Reading a nanobody interface one edit at a time

An aspartate sits on a loop of the target, a YCII-related domain-containing protein from Streptosporangiaceae, with nanobody side chains gathered around its negative charge. All structures and binding effects here are computed, not measured, and may be mistaken.

Target sequence: MRYLVSVIDDKSNPGSTDRQPAISAFNERLIAEGYWVFAGGLADTDAATVIDNRGEQAVFSDGPFVESKEYLAGVWVWEAPDLDVALKLAAEASKVCDRKIEVRPFQ

Starting nanobody: EVQLVESGGGLVQAGGSLGLSCSASGLDFSTRDMGWYRQAPGKQREFVARISSRGRARYADTVKGRFTISRDNAKNTVYLQMNSLKPEDTAVYYCSSDNRIFEYYWGQGTLVTVSS

Structure prediction before any mutation:
């Protein structure tokens, strides 16, 4: 079963220490154990564009679709046997990234 | 191949100013967030400043009001203007481009020494 695993950041957080070694090691483990499907970091929300073409004319708007103090900084897609396994891995990911993690199953 | 090359480091007296630059190649510079980190001897590498592809800047509290990050997308270059330098700012300064959770790129660093 696949899960969207979102890394959540906060606009008030200036950053602190380099997390790269811990994150790299965690990704290598995910790959080796067969959980890793995809990972990608996201540009800042000021690079987002919203397109709404449900009406007669398309509307292109700069910025995220909703203004929020928290935002997605990056995502994984994991293949795991069940939600309990995904949540245990996500708890580790939260410590590794020093960030809030959201796990959301694909249907 | 991604390459980040810093320049502009050197020796400067406390209260002085120094400008760093970083040339980037091998990546789509205009779409990437860019930043600066620094590492003092015996310490972990720490965040200094970040600038989004659209020019929104963020700073560590220890450098706010003294340092300014900027970018020139036409030249694939990010800059760090450092003013009111203190001995505590002595470090190797690294240019960075990261995607937060997966791909990290670093330059080789440029040494800044601030003498009292």
């Amino acid at each position: 079963m696949r899960y969207l695993v979102s890394v959540i950041d906060d606009k008030s957080n200036p950053g602190s220490t380099d997390r790269q070694p811990a994150i790299s090691a965690f990704n290598e483990r995910l790959i080796a154990e067969g959980y890793w499907v995809f990972a990608g970091g996201l540009a800042d929300t000021d690079a987002a564009t919203v397109i709404d073409n449900r009406g007669e004319q398309a509307v292109f708007s700069d910025g995220p679709f909703v203004e929020s103090k928290e935002y997605l900084a990056g995502v994984w897609v994991w293949e795991a046997p069940d939600l309990d396994v995904a949540l245990k891995l996500a708890a580790e990911a939260s410590k590794v990234c020093d960030r809030k993690i959201e796990v959301r199953p694909f249907q | 191949e991604v390459q980040l090359v810093e320049s502009g480091g050197g020796l400067v007296q406390a209260g002085g100013s120094l400008g760093l630059s970083c040339s980037a190649s091998g990546l789509d510079f205009s779409t990437r967030d860019m930043g600066w980190y620094r590492q003092a001897p015996g310490k972990q590498r720490e965040f200094v400043a970040r600038i989004s592809s659209r020019g929104r800047a963020r700073y560590a509290d220890t450098v706010k009001g003294r340092f300014t990050i900027s970018r020139d997308n036409a030249k694939n270059t990010v800059y760090l203007q450092m003013n009111s330098l203190k001995p505590e700012d002595t470090a190797v300064y690294y240019c960075s481009s990261d995607n937060r959770i997966f791909e990290y790129y670093w330059g080789q660093g440029t040494l800044v020494t601030v003498s009292s």

Numbering runs sequentially along each chain, without an antibody scheme. The aspartate is the target's Asp44, which faces the binder's CDR1 and CDR2 loops. CDR3 rests on the target's strands and a neighbouring helix, while the framework holds the target loop from Pro14 to Asp18. Each round edits the parent sequence, the best binder design so far.

The first round changes tyrosine 104 to tryptophan in CDR3, where the tyrosine rests on the target's helical Gln20. Versus the parent sequence, the variant is predicted to bind better, and it is carried forward. Tryptophan keeps that contact and reaches the target's Ile23, so its broader ring probably covers more of the helix.

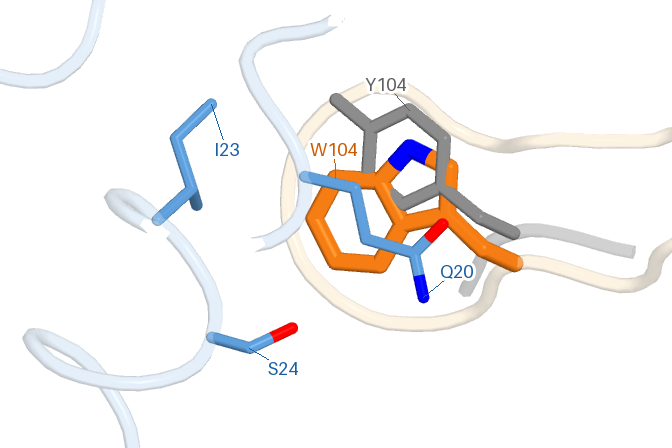
Tyrosine 104 to tryptophan beside Gln20, Ile23 and Ser24, with the old side chain gray, the new one orange and target residues blue. These views use one predicted model apiece and draw its polar contacts as dashes; some don't hold up in repeat predictions, and the text doesn't count them.

Next comes aspartate 33 to lysine in CDR1. The aspartate hydrogen-bonds to the backbone of the target's Asp44. In the model, this edit seems to hurt binding badly, leaving no reliable pose. Lysine might look attractive near an acid, but it is longer and cannot accept a backbone hydrogen bond, which may explain the loss.

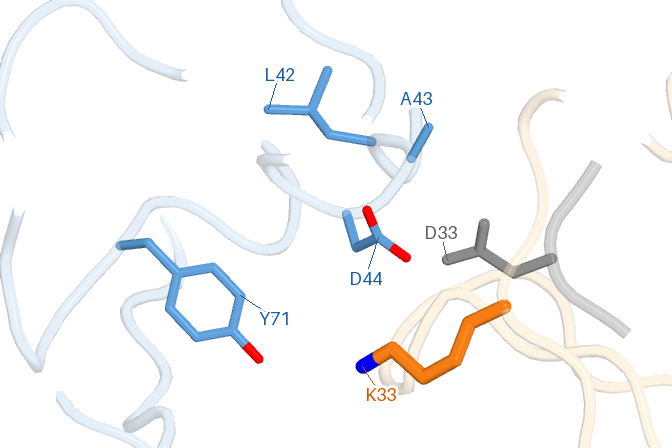
Aspartate 33 to lysine, with the target's Leu42, Ala43, Asp44 and Tyr71.

Round three pairs arginine 54 to lysine with asparagine 99 to phenylalanine. The CDR2 arginine lies against the target's Asp46 and Ala47, and the CDR3 asparagine against its Gly41. For binding, the pair is predicted to be harmful. Lysine keeps the packing, phenylalanine only grazes Gly41, and the framework's Arg45 loses its salt bridge and backbone bond to the target's Asp18. The binder may have shifted, through either edit.

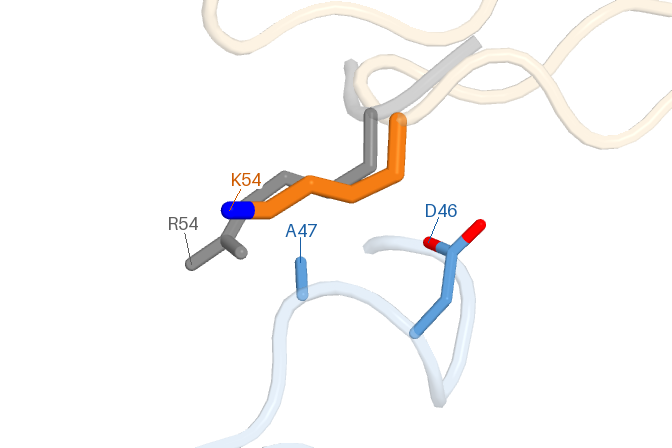
Arginine 54 to lysine, with the target's Asp46 and Ala47.

Round four takes serine 52 to glutamate. This CDR2 serine touches the target's Asp44 and hydrogen-bonds to its Asp46. The variant is predicted to bind far worse than the parent sequence. No dependable pose emerges, plausibly because a longer, negative side chain is forced between two acids.

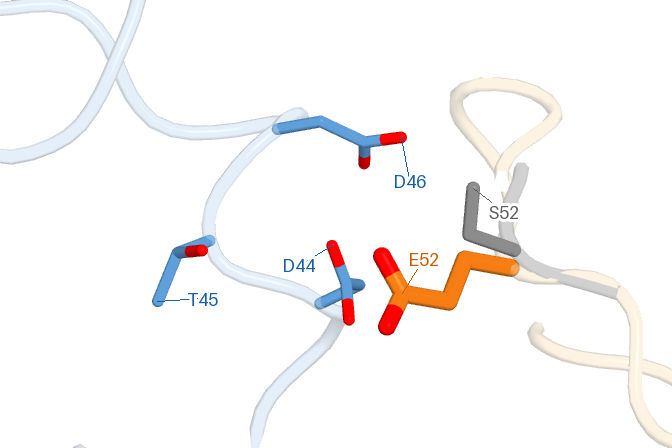
Serine 52 to glutamate, laid onto the earlier design's pose, with the target's Asp44, Thr45 and Asp46.

Isoleucine 101 to glutamine arrives with phenylalanine 102 to histidine. In CDR3, the isoleucine nestles against the target's Val7, Gly40, Gly74 and Trp76, with a backbone bond to Asn27, while the phenylalanine meets the target's Trp36 and Ala39. Together the edits seem to hurt modelled binding severely, and the pose becomes uncertain. Added polarity on a greasy patch is a plausible cause, though this round cannot separate the two edits.

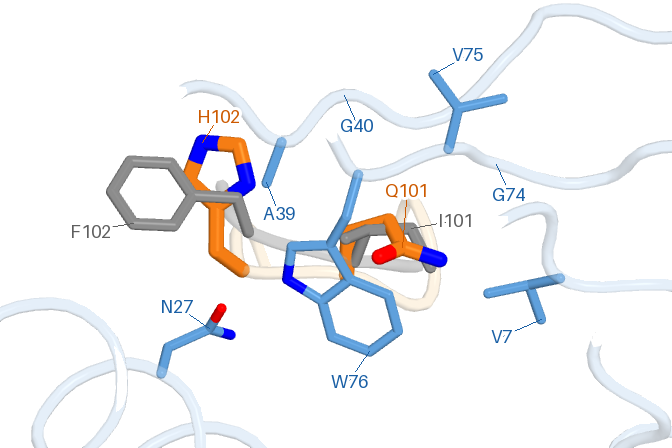
Isoleucine 101 to glutamine and phenylalanine 102 to histidine, with target residues including Val7, Ala39 and Trp76.

Round six turns arginine 56 to glutamate. The CDR2 arginine forms a salt bridge with the target's Asp44 and touches its Asp46, but lies near its positive Lys11. The reversal is predicted to be very harmful, with no settled pose. Repulsion from the aspartates likely outweighs any relief near the lysine.

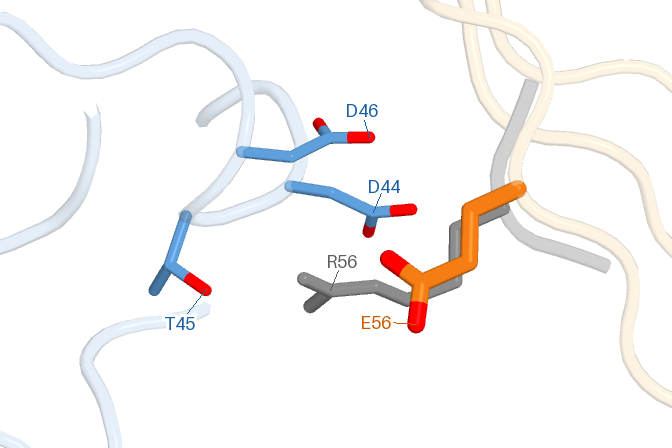
Arginine 56 to glutamate, with the target's Asp44, Thr45 and Asp46.

Arginine 100 to lysine alters a CDR3 residue that forms a salt bridge with the target's Asp9. The variant is expected to bind about as well as the parent sequence, which stays. Lysine gives up the bridge but touches the target's Ala73 and hydrogen-bonds to its Leu42 backbone, perhaps an even trade.

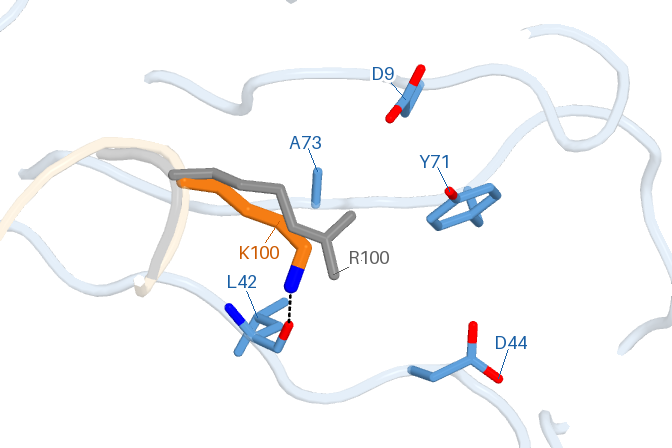
Arginine 100 to lysine, with target residues including Asp9, Leu42 and Ala73.

Round eight combines arginine 54 to valine with arginine 58 to tyrosine, both in CDR2. The first rests on the target's Asp46 and Ala47, and the second now pairs with its Asp44. In the prediction, the combination seems to hurt binding greatly, and no trustworthy pose remains. Removing two positive charges beside an acidic patch could be responsible, as could the new shapes.

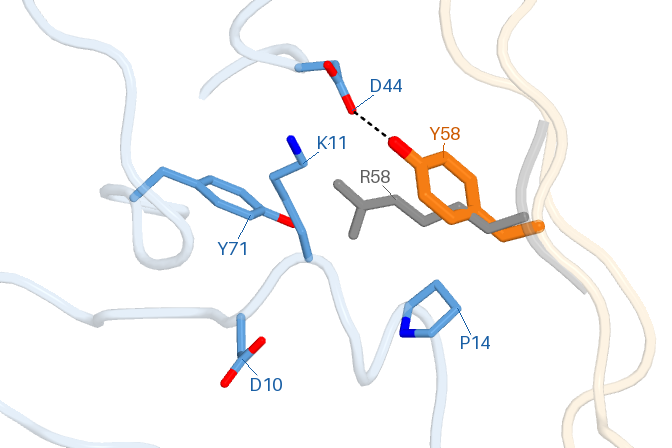
Arginine 58 to tyrosine, with target residues including Pro14, Asp44 and Tyr71.

Round nine tries arginine 58 to proline and asparagine 99 to serine, replacing the same partner of the target's Asp44 and the residue over its Gly41. The pair is predicted to benefit binding and enters the parent sequence. Proline settles against the target's Pro14, serine still meets Gly41, and the binder's Asp33 gains contact with the target's Ala43. Compact residues may seat better, though neither edit can claim the credit. The salt bridge from position 58 appears dispensable.

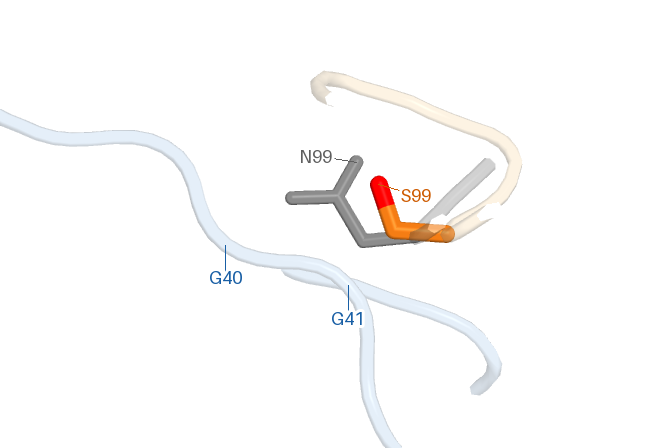
Asparagine 99 to serine, with the target's Gly40 and Gly41.

Isoleucine 101 to valine trims the residue lying on the target's Val7, Gly40, Gly74, Val75 and Trp76. Predicted binding is about equal to that of the parent sequence, and the edit is not kept. Valine loses Gly40 and Val75 but retains the rest, along with the backbone bond to the target's Asn27, which apparently suffices.

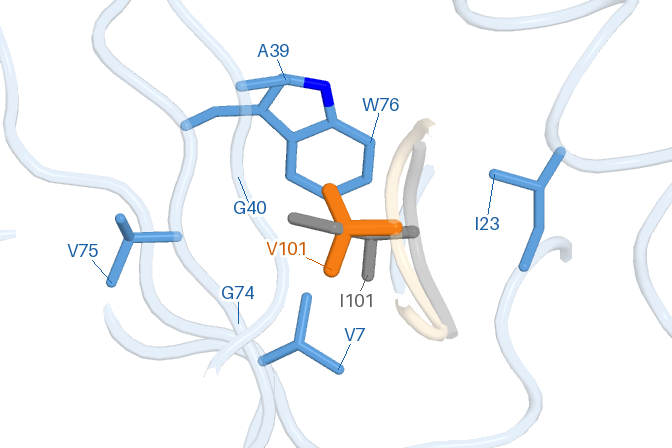
Isoleucine 101 to valine, with target residues including Val7, Gly74 and Trp76.

Round eleven joins isoleucine 101 to valine, on that same patch, with phenylalanine 102 to histidine, where the ring touches the target's Trp36 and Ala39. This seems to help binding in the model, and both edits are carried forward. Since valine alone changes little, histidine probably supplies the gain, at least alongside valine. It touches the same residues as phenylalanine, so the contacts do not explain why. The result also points to glutamine as the likelier problem in round five.

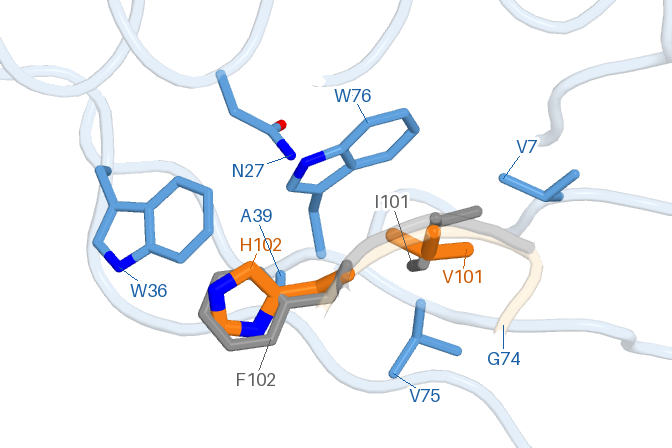
Isoleucine 101 to valine and phenylalanine 102 to histidine, with target residues including Val7, Trp36, Ala39 and Trp76.

Arginine 54 to glycine comes with arginine 56 to glutamine. Arg54 now bonds to the backbone of the target's Asp46 and forms a salt bridge with its Asp62, while Arg56 pairs with its Asp44. The computed effect on binding is very harmful. Glycine offers only a backbone bond to Asp46, and glutamine merely brushes Asp44 and Asp46. Losing both charge pairs is the likely cause.

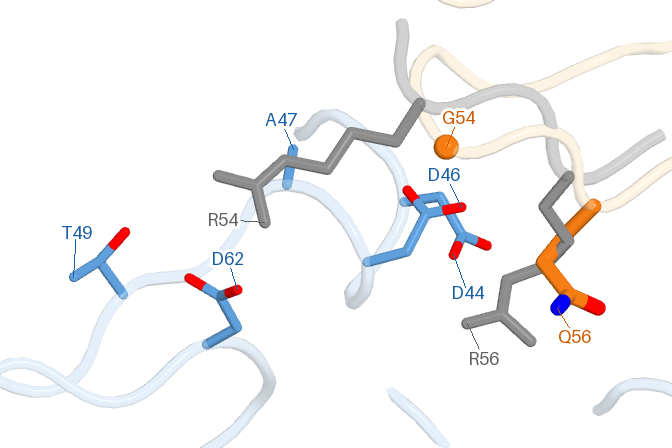
Arginine 54 to glycine and arginine 56 to glutamine, with target residues including Asp44, Asp46 and Asp62.

Round thirteen changes serine 99 to tyrosine and valine 101 to phenylalanine. The serine now skims the target's Gly41, and the valine sits on its Val7, Gly74 and Trp76. Against the parent sequence, predicted binding is far worse, with no convincing pose. One or both rings probably lack room against the strands.

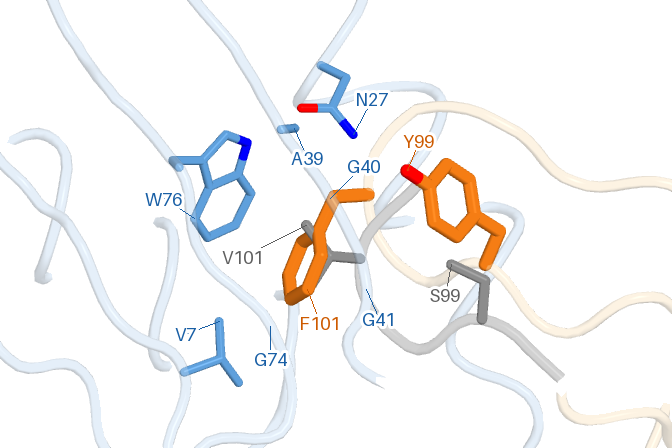
Serine 99 to tyrosine and valine 101 to phenylalanine, with target residues including Val7, Gly41 and Trp76.

Tryptophan 104 to asparagine replaces the ring covering the target's Gln20 and Ile23. The edit seems to hurt predicted binding sharply. Asparagine touches Gln20 and makes a backbone bond to it, but misses Ile23. The binder's His102 also leaves the target's Trp36, and its Trp106 loses a hydrogen bond to Gln20, suggesting that the large ring supports its neighbours.

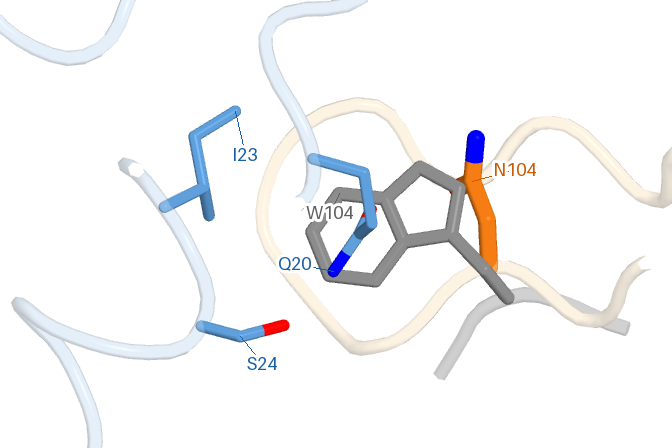
Tryptophan 104 to asparagine, with the target's Gln20, Ile23 and Ser24.

Serine 52 to alanine removes the hydroxyl bonded to the target's Asp46 from a residue that also touches its Asp44. For binding, this is predicted to be inconsequential, and serine stays. Alanine still meets Asp44, while the binder's Arg54 and Gly55 gain backbone bonds to Asp46. Small size may matter more here than the hydroxyl.

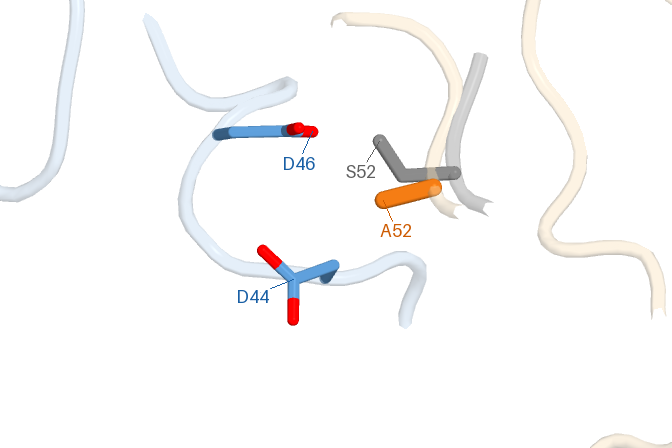
Serine 52 to alanine, with the target's Asp44 and Asp46.

Round sixteen couples serine 52 to lysine with arginine 54 to asparagine. Both old residues bond to the target's Asp46, and the arginine also reaches its Asp62. The variant is expected to bind far worse than the parent sequence, and it finds no reliable pose. Lysine may be too long despite its suitable charge, although the lost arginine could equally be responsible.

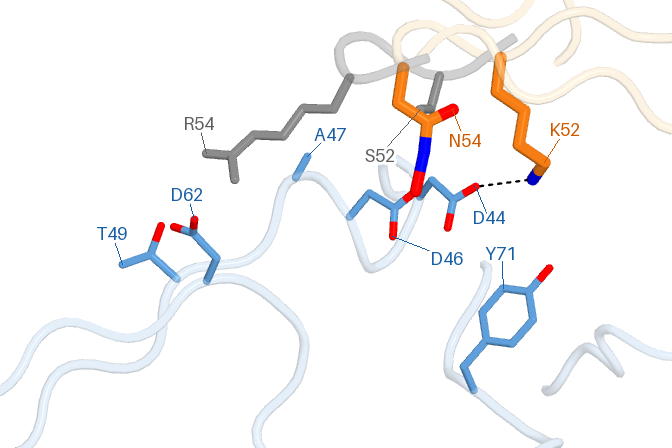
Serine 52 to lysine and arginine 54 to asparagine, with target residues including Asp44, Asp46 and Asp62.

Proline 58 to valine alters the contact with the target's Pro14. This seems not to matter for modelled binding, so proline remains. Valine also rests on Pro14, although the binder's Arg50 loses its bond to that residue's backbone. A compact nonpolar side chain appears to be enough.

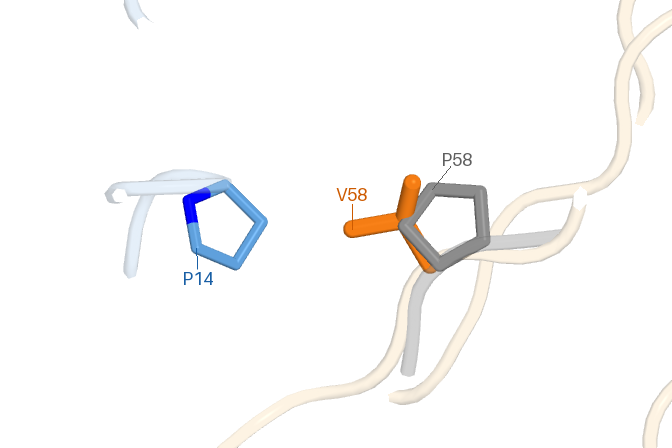
Proline 58 to valine, with the target's Pro14.

Round eighteen makes two CDR2 edits, arginine 50 to lysine and arginine 54 to leucine. Arg50 bonds to the backbone of the target's Pro14, and Arg54 engages its Asp46 and Asp62. The pair is predicted to be very harmful to binding. Lysine finds no lasting partner, and leucine touches Asp46 without a hydrogen bond or salt bridge. Either loss could account for the drop.

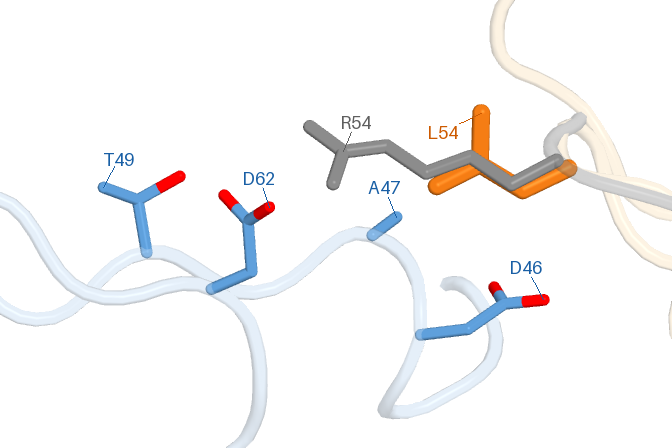
Arginine 54 to leucine, with the target's Asp46, Ala47, Thr49 and Asp62.

Round nineteen pairs arginine 100 to glutamine with tryptophan 104 to phenylalanine. The arginine meets the target's Asp9 and Ala73, and the tryptophan its Gln20 and Ile23. Versus the parent sequence, the variant is predicted to bind far worse. Both new residues keep the packing, but the Asp9 salt bridge goes, as does the contact between the binder's His102 and the target's Trp36. Lysine at 100 is tolerated without that bridge, so the cause may be the lost positive charge, the smaller ring, or both.

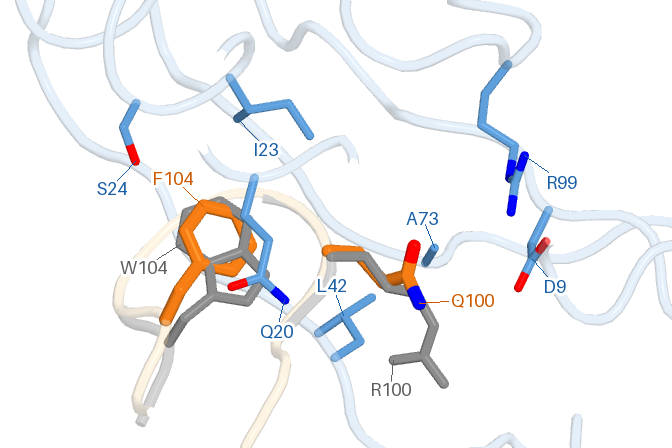
Arginine 100 to glutamine and tryptophan 104 to phenylalanine, with target residues including Asp9, Gln20, Ile23 and Ala73.

The best design overall comes from round eleven and carries Pro58, Ser99, Val101, His102 and Trp104. It has a confidently modelled interface and is predicted to bind far better than the start.

Final nanobody: EVQLVESGGGLVQAGGSLGLSCSASGLDFSTRDMGWYRQAPGKQREFVARISSRGRAPYADTVKGRFTISRDNAKNTVYLQMNSLKPEDTAVYYCSSDSRVHEWYWGQGTLVTVSS

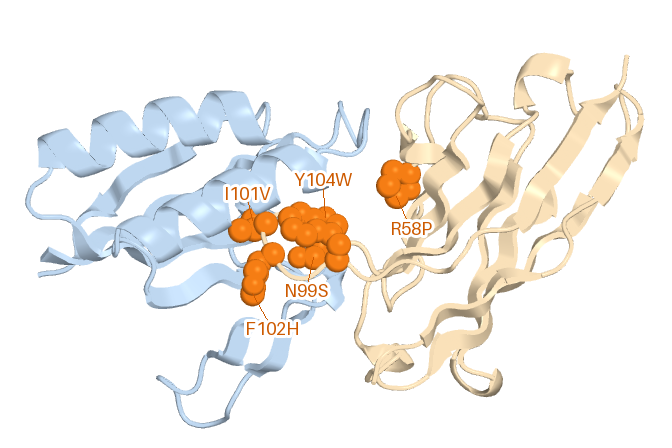
The final complex, with the target pale blue, the binder pale orange and side chains that differ from the start as orange spheres.

Around the target's Asp44, Asp46 and Asp62, the predictions favor a binder with arginines at 54 and 56, aspartate at 33, and serine or alanine at 52. Arg54 is never edited alone, so its importance is less certain. Along the target loop from Pro14 to Asp18, they favor proline or valine at 58, supported by Arg50 and the unedited framework residues Arg45, Phe47 and Trp106.

In CDR3, the predictions favor a small residue at 99, a positive one at 100, and valine or isoleucine at 101 against the target's Val7 and Trp76. Histidine at 102 suits the target's Trp36 and Ala39, and tryptophan at 104 covers its Gln20 and Ile23. They argue against lysine at 33, acids at 52 or 56, and a small polar residue at 104. On the evidence of paired edits, they also discourage stripping arginines from 54 and 56, polarity at 101, and bulky rings at 99 or 101.